# Substitutions at the interface of an antibody Fv with peptidoglycan-recognition protein SB2

The binder covers a loop-rich surface, marked by basic side chains and exposed backbone, on the N-acetylmuramoyl-L-alanine amidase domain of *Drosophila simulans* peptidoglycan-recognition protein SB2. All structures and all effects of substitutions described here are computed, not measured.

Target sequence: PVRLIIIHHTVTAPCFNPHQCQLVLRQIRADHMRRKFRDIGYNFLIGGDGRIYEGLGFGIRGEHAPRYNSQSIGIAFIGNFQTGLPPSQMLQAARTLIQIAVQRRQVSPNYSLVGHCQTKATACPG

Starting Fv: VH: QVQLVQSGAEVKKPGASVKVSCKASGYTFTNYTINWMRQAPGQGLEWMGWINLKIRFTTYADKFQGRVTFTLDTSISTAYMELSRLRSDDTAVYYCAREVFLERLDASLFDIWGQGTLVTVSS VL: DVVMTQSPLSLPVTLGQPASISCRSSQSLVYSYGNNPLHWYLQKPGQSPQLLIYLASNRASGVPDRFSGSGSGTDFTLKISRVEAEDVGVYYCMQILDSTSTFGQGTKLEIK

Structure prediction before any mutation:
């Protein structure tokens, strides 16, 4: 089990139903493959509809935070949340996903939850 | 001026522990990751692990897991590496290095190294 | 763990002549944007290592243009077009792809 959960936001348009969110996932995957990743870099994504979308899933090393990929689960909120919190339904989906990850022994019960900028060796924006 | 200044040379007996300090100056200490390396006499560099100072997350090389501990004291901008149950083959110069993340390139490197600390383990 | 293998381990060179050092990884180092987090460090006699080349091919600040790096995936090369006396030391390649880092064995460059 990994000891770290890293939260991202995609800085893309939001999506509010499964059809929209699957289209956004395809665009993110395409973008990441243009960046030379093997696939979408996040393990899971959360749409504005409050649904959990599988990226790489459990057990596959992500490509979302250099130095941390093999020791973490990357969860990305679909949308741009630089200035505001995601809606409550998205936050609840994240909590549910983390509970599942701990119950399935994919994440240690003593895990740390951090934002992506906190993992970087630079100053974090507020 | 960014620099890392390490504690002085130490002589230890087998079975003891050693704690090497690495004091940072000229930058915001907690915004960076510190990596530890060692170099046995006449040998190459060996990576021991790192600690992210902001989130207090550590990674140890498998070889040292269970014997090494990285800690810090933010009030004096100092990182520490403690290696326990010392053996003669732990004789080496120990280095700390600052890891910097190049956001535009999505990659890390070690840009500043301490001067090294010789630890000699002998009976 | 990713194993890094350097050759040669000892490299005597005549002043003014070119030098070439090879570094091979046990697995591909290709990452974001096609960059390879493979760096070259020089440790001059009695000194701490210093960064020479980063991401396979970029010279660090202050590094003369006679140094160049190339390669991708598993095979990397450091070249010195004309060796000078100040280039003496041990050259290390290092990978930093993910959670761990590993160094090659080092290549000792000497003037013969």

Binder residues carry H: (heavy) or L: (light) and are numbered sequentially along each chain; target residues have no prefix. Each step modifies the reference, the best design so far.

## H:I55Y and L:Y33W

H:Ile55 in CDR-H2 rests against Val114 and Gln118, while L:Tyr33 in CDR-L1 hydrogen-bonds to Arg35. Enlarging both is predicted, with some doubt, to weaken binding, so the starting design remains the reference. H:Tyr55 trades Gln118 for the Gly115 backbone. L:Trp33 keeps the backbone pairing with Arg35 but loses the other hydrogen bond, a possible cost.

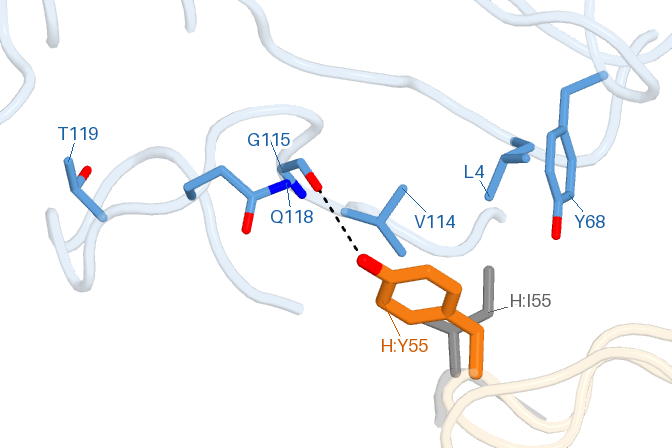
H:I55Y near Val114, Gly115 and Gln118, with the old side chain gray, the new orange and target residues blue. In every panel, a dashed line is a polar contact in that particular model; some don't hold up in repeat predictions, and the text doesn't count them.

## H:S108Q, L:I96W and L:D98N

H:Ser108 in CDR-H3 grazes Arg67. In CDR-L3, L:Ile96 lies against that arginine, and L:Asp98 hydrogen-bonds to Arg67, Asn69 and Ser70. The set is predicted to impair binding severely and is discarded. No reliable pose emerges, so crowding around Arg67 is only a conjecture.

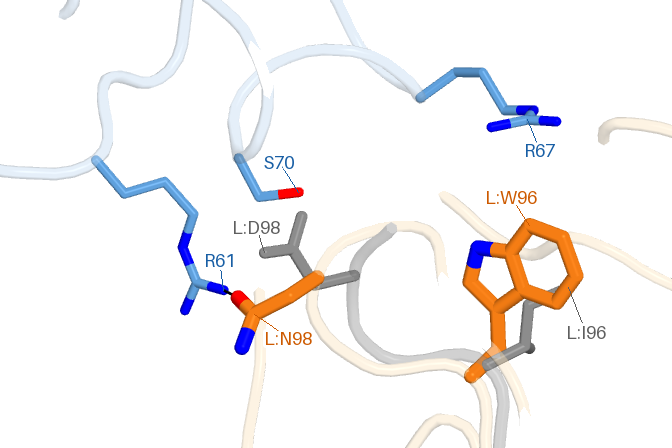
L:D98N and L:I96W near Arg61, Arg67 and Ser70, with the old binder overlaid on the new pose.

## H:V100T and L:S99A

H:Val100 in CDR-H3 brushes Ala121; L:Ser99 in CDR-L3 hydrogen-bonds to Ser70 and touches Gln71. The pair is predicted to strengthen binding and enters the reference. H:Thr100 stays peripheral, and L:Ala99 keeps only the Gln71 contact. The bond to Ser70 appears dispensable, but the contacts do not explain the gain.

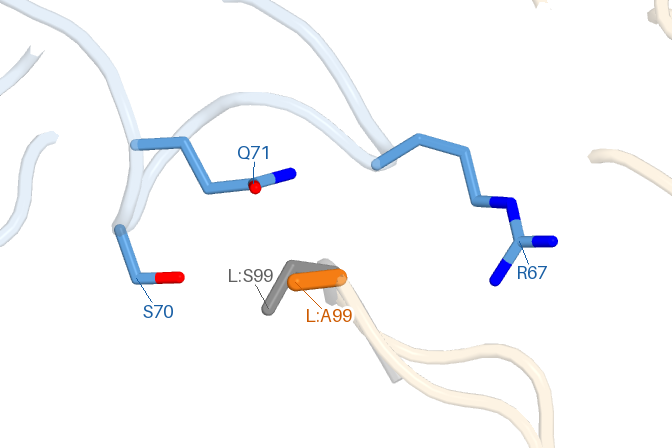
L:S99A beside Arg67, Ser70 and Gln71.

## H:L105A, H:F110L and L:A99S

In CDR-H3, H:Leu105 has no lasting target contact and H:Phe110 just reaches Arg67; L:Ala99 touches Gln71. These substitutions are predicted to diminish binding, and the reference stands. L:Ser99 recovers its bond to Ser70, but H:Leu110 misses the target, and packing elsewhere against Ala121 and Phe37 lapses. The smaller side chains may support CDR-H3 less well.

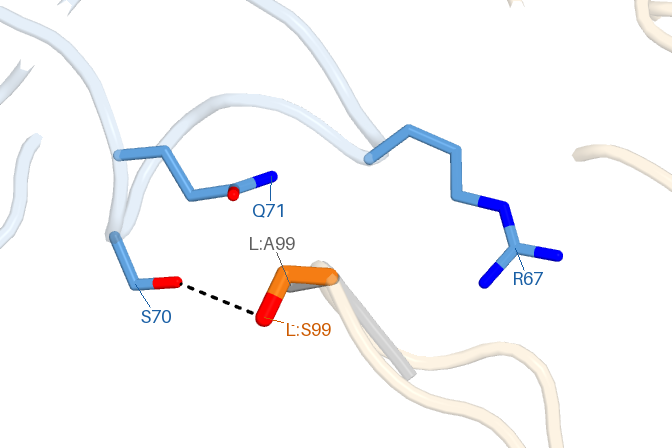
L:A99S beside Arg67, Ser70 and Gln71.

## H:K54R, H:T100V and H:F101Y

H:Lys54 in CDR-H2 meets Gln118 and the Thr122 backbone. In CDR-H3, H:Thr100 skims Ala121 and H:Phe101 covers Pro66, Lys120 and Ala121. Predicted binding is essentially unchanged, and the reference is kept. H:Arg54 hydrogen-bonds to the backbone of Cys117, Gln118, Lys120 and Thr122, while H:Tyr101 pairs backbones with Ala121. Losses at Arg3 and Arg35 may offset these gains.

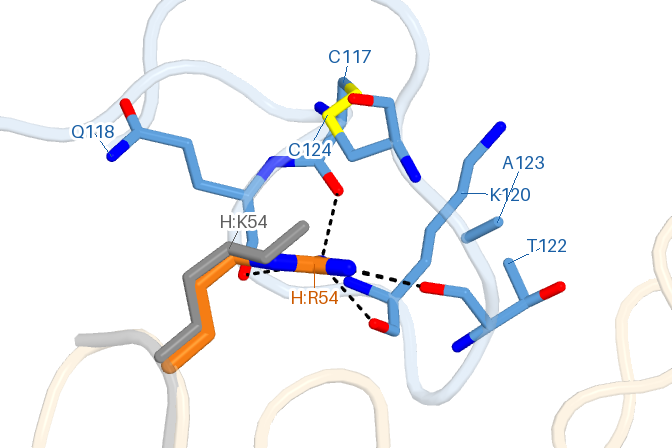
H:K54R among Cys117, Gln118, Lys120 and Thr122.

## H:N35E, L:G34W and L:S101W

H:Asn35 in CDR-H1 and L:Ser101 in CDR-L3 both hydrogen-bond to Arg67; L:Gly34 in CDR-L1 grazes Arg35 and Lys36. The combination is predicted to weaken binding greatly and is dropped. H:Glu35 gains a salt bridge to Arg67, but L:Trp101 merely leans on it, and L:Trp34 finds no steady partner. The bulky tryptophans may displace nearby loops, since H:Asp106 loses its salt bridge to Arg35.

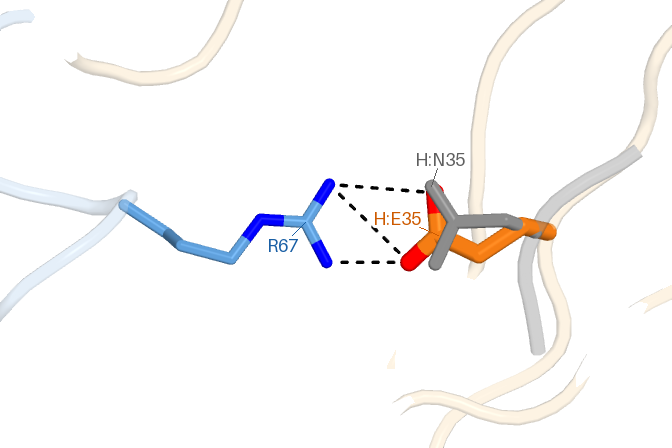
H:N35E beside Arg67.

## H:N31S, H:D106E and H:S108T

H:Asn31 in CDR-H1 pairs backbones with Thr122. In CDR-H3, H:Asp106 forms a salt bridge with Arg35 and touches Pro66, while H:Ser108 now lacks a steady contact. The step is predicted to leave binding much as it was and is not retained. H:Ser31 preserves the backbone bond and H:Glu106 the salt bridge, which probably explains the tolerance.

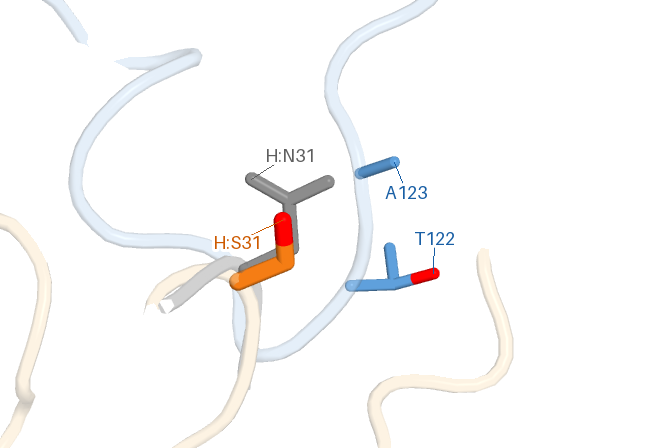
H:N31S beside Thr122 and Ala123.

## H:T33A and H:L105Q

H:Thr33 in CDR-H1 lightly touches Tyr68, and H:Leu105 has no stable partner. Predicted binding hardly moves, so the reference stays. H:Ala33 grazes Ala121, and H:Gln105 remains unengaged. New contacts elsewhere with Lys120, Tyr68 and Arg61 may balance losses around Arg67.

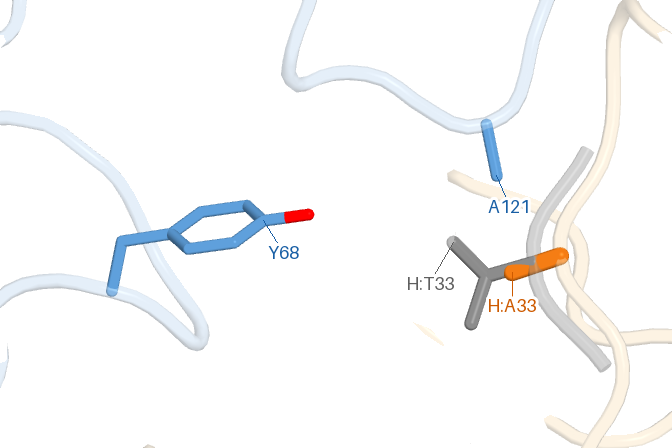
H:T33A near Tyr68 and Ala121.

## H:K54Y, H:F110D and L:A99Y

H:Lys54 engages Gln118 and Thr122, H:Phe110 brushes Arg67, and L:Ala99 meets Gln71. Replacing them is predicted to impair binding, and the variant is set aside. H:Tyr54 hydrogen-bonds along the backbone from Thr122 to Cys124 but leaves Gln118, as does H:Ile55; L:Tyr99 retains Gln71. Either this shift or the charge of H:Asp110 at a formerly hydrophobic position could be responsible.

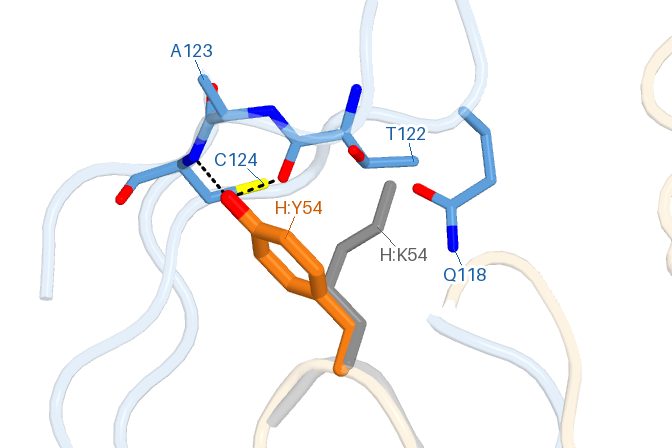
H:K54Y near Gln118, Thr122, Ala123 and Cys124.

## H:K54L and L:Y33Q

H:Lys54 donates a hydrogen bond to the Thr122 backbone, and L:Tyr33 both bonds to and lies along Arg35. The pair is predicted to diminish binding and is not kept. H:Leu54 retains only packing against Gln118, and L:Gln33 only backbone pairing with Arg35. Losing a donor at one site and a ring at the other plausibly loosens both.

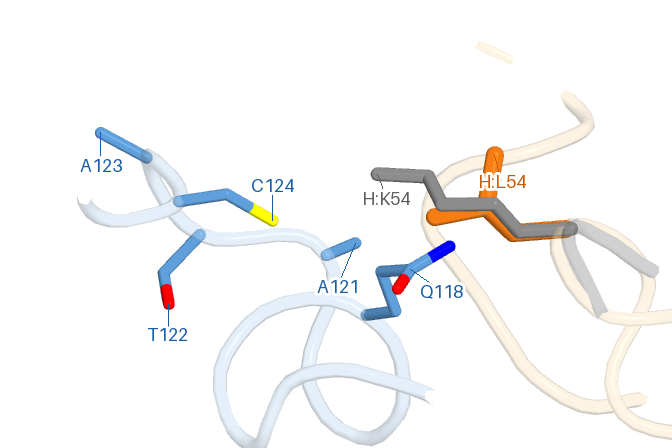
H:K54L near Gln118 and Thr122.

## H:N31H, H:F57M and L:Y31H

H:Asn31 bonds to Thr122, and H:Phe57 in CDR-H2 nestles among Arg3, Leu4, Tyr68 and Gln71. L:Tyr31 in CDR-L1 spans Phe37, Glu63 and Pro66 and hydrogen-bonds to Asn69. The substitutions are predicted to weaken binding sharply and are rejected. H:His31 disengages, H:Met57 loses Arg3, and L:His31 holds only Glu63. The penalty probably reflects thinner contact across several patches.

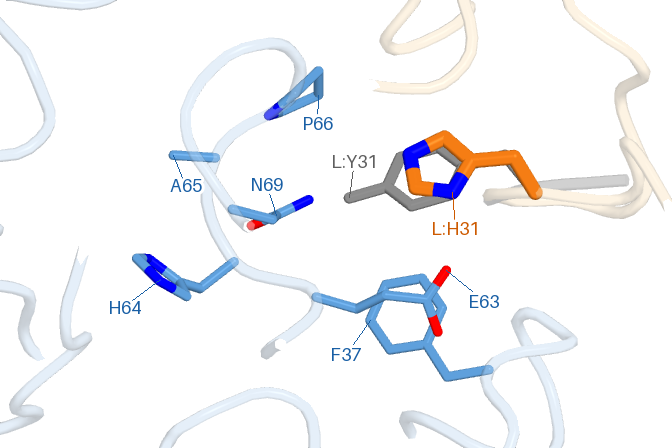
L:Y31H among Phe37, Glu63, Pro66 and Asn69.

## H:F57E, H:E99Q and L:Y31W

H:Phe57 and L:Tyr31 cover the patches around Leu4 and Phe37, respectively, while H:Glu99 in CDR-H3 forms a salt bridge with Arg67. This set is predicted to diminish binding drastically, leaving the reference in place. The complex cannot be modelled with confidence. Placing a charge beside Leu4 and neutralizing the partner of Arg67 are plausible, unconfirmed causes.

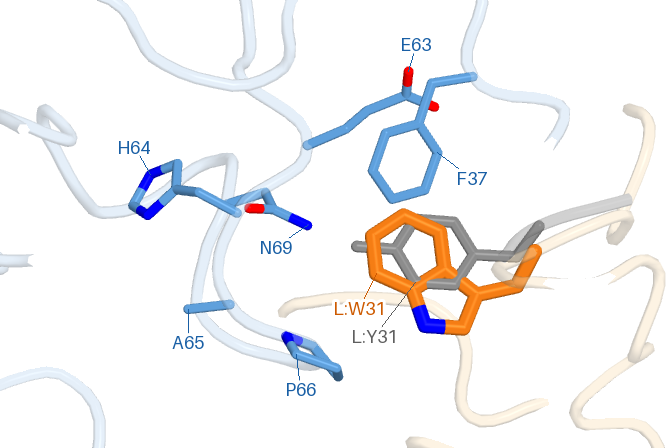
L:Y31W near Phe37, Glu63, Pro66 and Asn69.

## H:N31D, H:K54R and H:S108N

H:Asn31 and H:Lys54 both bond to the Thr122 backbone, whereas H:Ser108 has no persistent contact. The step is predicted to boost binding slightly and becomes the reference. H:Asp31 adds packing against Thr122 and Ala123, H:Asn108 grazes Pro66 and Arg67, and H:Arg54 again forms its backbone network. Guanidinium suits exposed carbonyls, and here the Arg3 and Arg35 contacts survive, which may account for the small gain.

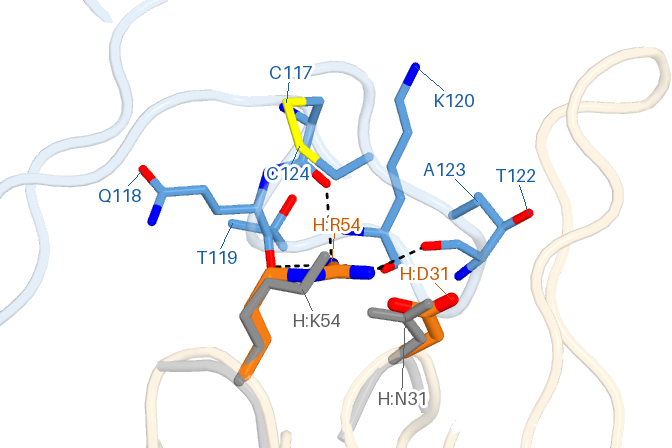
H:K54R and H:N31D along the stretch from Cys117 to Cys124.

## H:I34M, H:F101Y and L:P37V

H:Ile34 in CDR-H1 and L:Pro37 in CDR-L1 make no steady target contact. H:Phe101 covers Pro66, Lys120 and Ala121, now also pairing backbones with Ala121. Together the substitutions are predicted to improve binding, and all are carried forward. H:Tyr101 makes the same contacts, and H:Met34 and L:Val37 add none. The contacts therefore offer no explanation, although better loop support is conceivable.

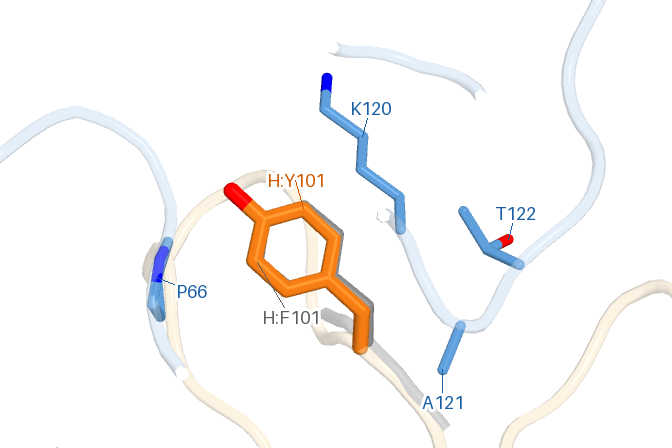
H:F101Y beside Pro66, Lys120 and Ala121.

## H:D31S, H:Y101F and H:N108T

H:Asp31 holds Thr122 and Ala123, H:Tyr101 spans Pro66, Lys120 and Ala121, and H:Asn108 skims Pro66, Arg67 and Ala121. The variant is predicted to weaken binding and is discarded. H:Ser31 loses the backbone bond, H:Phe101 keeps only Lys120, and H:Thr108 just reaches Arg67. Serine and phenylalanine supported the lost contacts earlier, so their effects appear to depend on context.

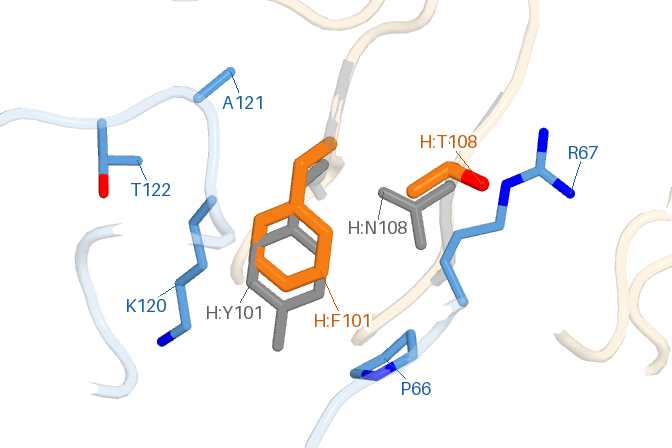
H:Y101F and H:N108T near Pro66, Arg67, Lys120 and Ala121.

## H:F57M, L:D98Y and L:T100Y

H:Phe57 occupies the patch beside Arg3. In CDR-L3, L:Asp98 bonds to Arg67, Asn69 and Ser70 and now forms a salt bridge with Arg61, while L:Thr100 brushes Arg67. The changes are predicted to impair binding heavily and are not adopted. H:Met57 again loses Arg3, and L:Tyr100 stays marginal. L:Tyr98 forfeits the salt bridge and the bonds to Asn69 and Ser70, suggesting that this site prefers a compact carboxylate.

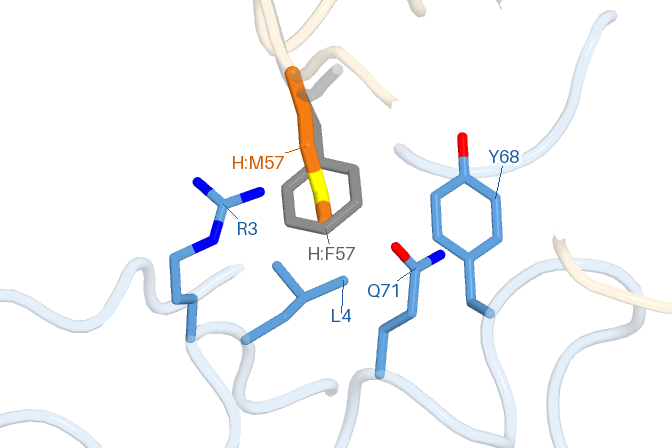
H:F57M among Arg3, Leu4, Tyr68 and Gln71.

## H:D31S, H:R54F and L:S101A

H:Asp31 and H:Arg54 grip the backbone between Cys117 and Thr122, and L:Ser101 hydrogen-bonds to Arg67. Substituting them is predicted to diminish binding, so the reference holds. H:Phe54 still lies against Gln118, but H:Ser31 and L:Ala101 make only glancing contact. The loss of hydrogen bonds at each site is the likely cause.

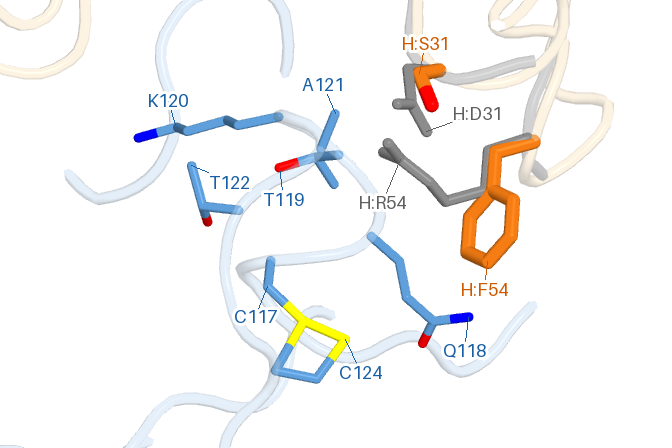
H:R54F and H:D31S near Cys117, Gln118, Ala121 and Thr122.

## What the target asks of a binder

The best design carries H:N31D, H:I34M, H:K54R, H:V100T, H:F101Y, H:S108N, L:P37V and L:S99A. Together these are predicted to strengthen binding greatly over the start, and the interface is modelled with confidence.

Final Fv: VH: QVQLVQSGAEVKKPGASVKVSCKASGYTFTDYTMNWMRQAPGQGLEWMGWINLRIRFTTYADKFQGRVTFTLDTSISTAYMELSRLRSDDTAVYYCARETYLERLDANLFDIWGQGTLVTVSS VL: DVVMTQSPLSLPVTLGQPASISCRSSQSLVYSYGNNVLHWYLQKPGQSPQLLIYLASNRASGVPDRFSGSGSGTDFTLKISRVEAEDVGVYYCMQILDATSTFGQGTKLEIK

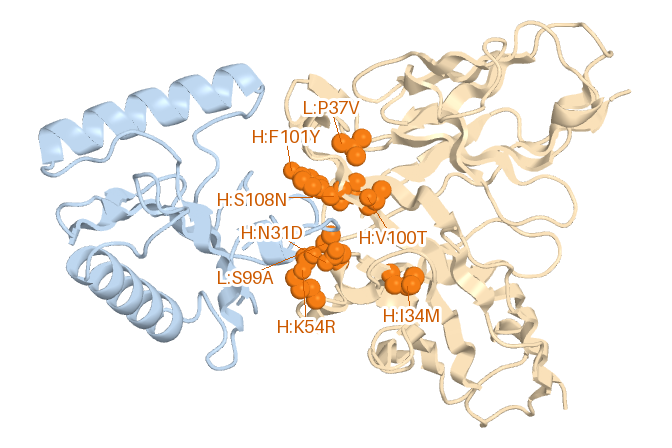
The final complex, with the target pale blue, the binder pale orange and substituted side chains as orange spheres.

Because substitutions always came in groups, individual preferences remain inferences. The predictions favor acidic partners for the target's basic residues: H:Glu99 for Arg67, L:Asp98 for Arg61, H:Glu103 for Lys120, and aspartate or glutamate at H:106 for Arg35. Around Arg67, they favor small polar side chains at H:35 and L:101, with H:Trp50 and L:Ile96 providing packing.

They also favor keeping the rings of H:Phe57 beside Leu4 and Tyr68, L:Tyr31 over Phe37 and Pro66, and L:Tyr33 along Arg35. The exposed backbone from Cys117 to Thr122 is best served by a long hydrogen-bond donor, H:Arg54, accompanied by H:Asp31 and H:Tyr101. The predictions disfavor combinations that crowd Arg67 with tryptophan, remove the charge of H:Glu99 or L:Asp98, replace H:Phe110 or the rings above, or put leucine or an aromatic residue at H:54.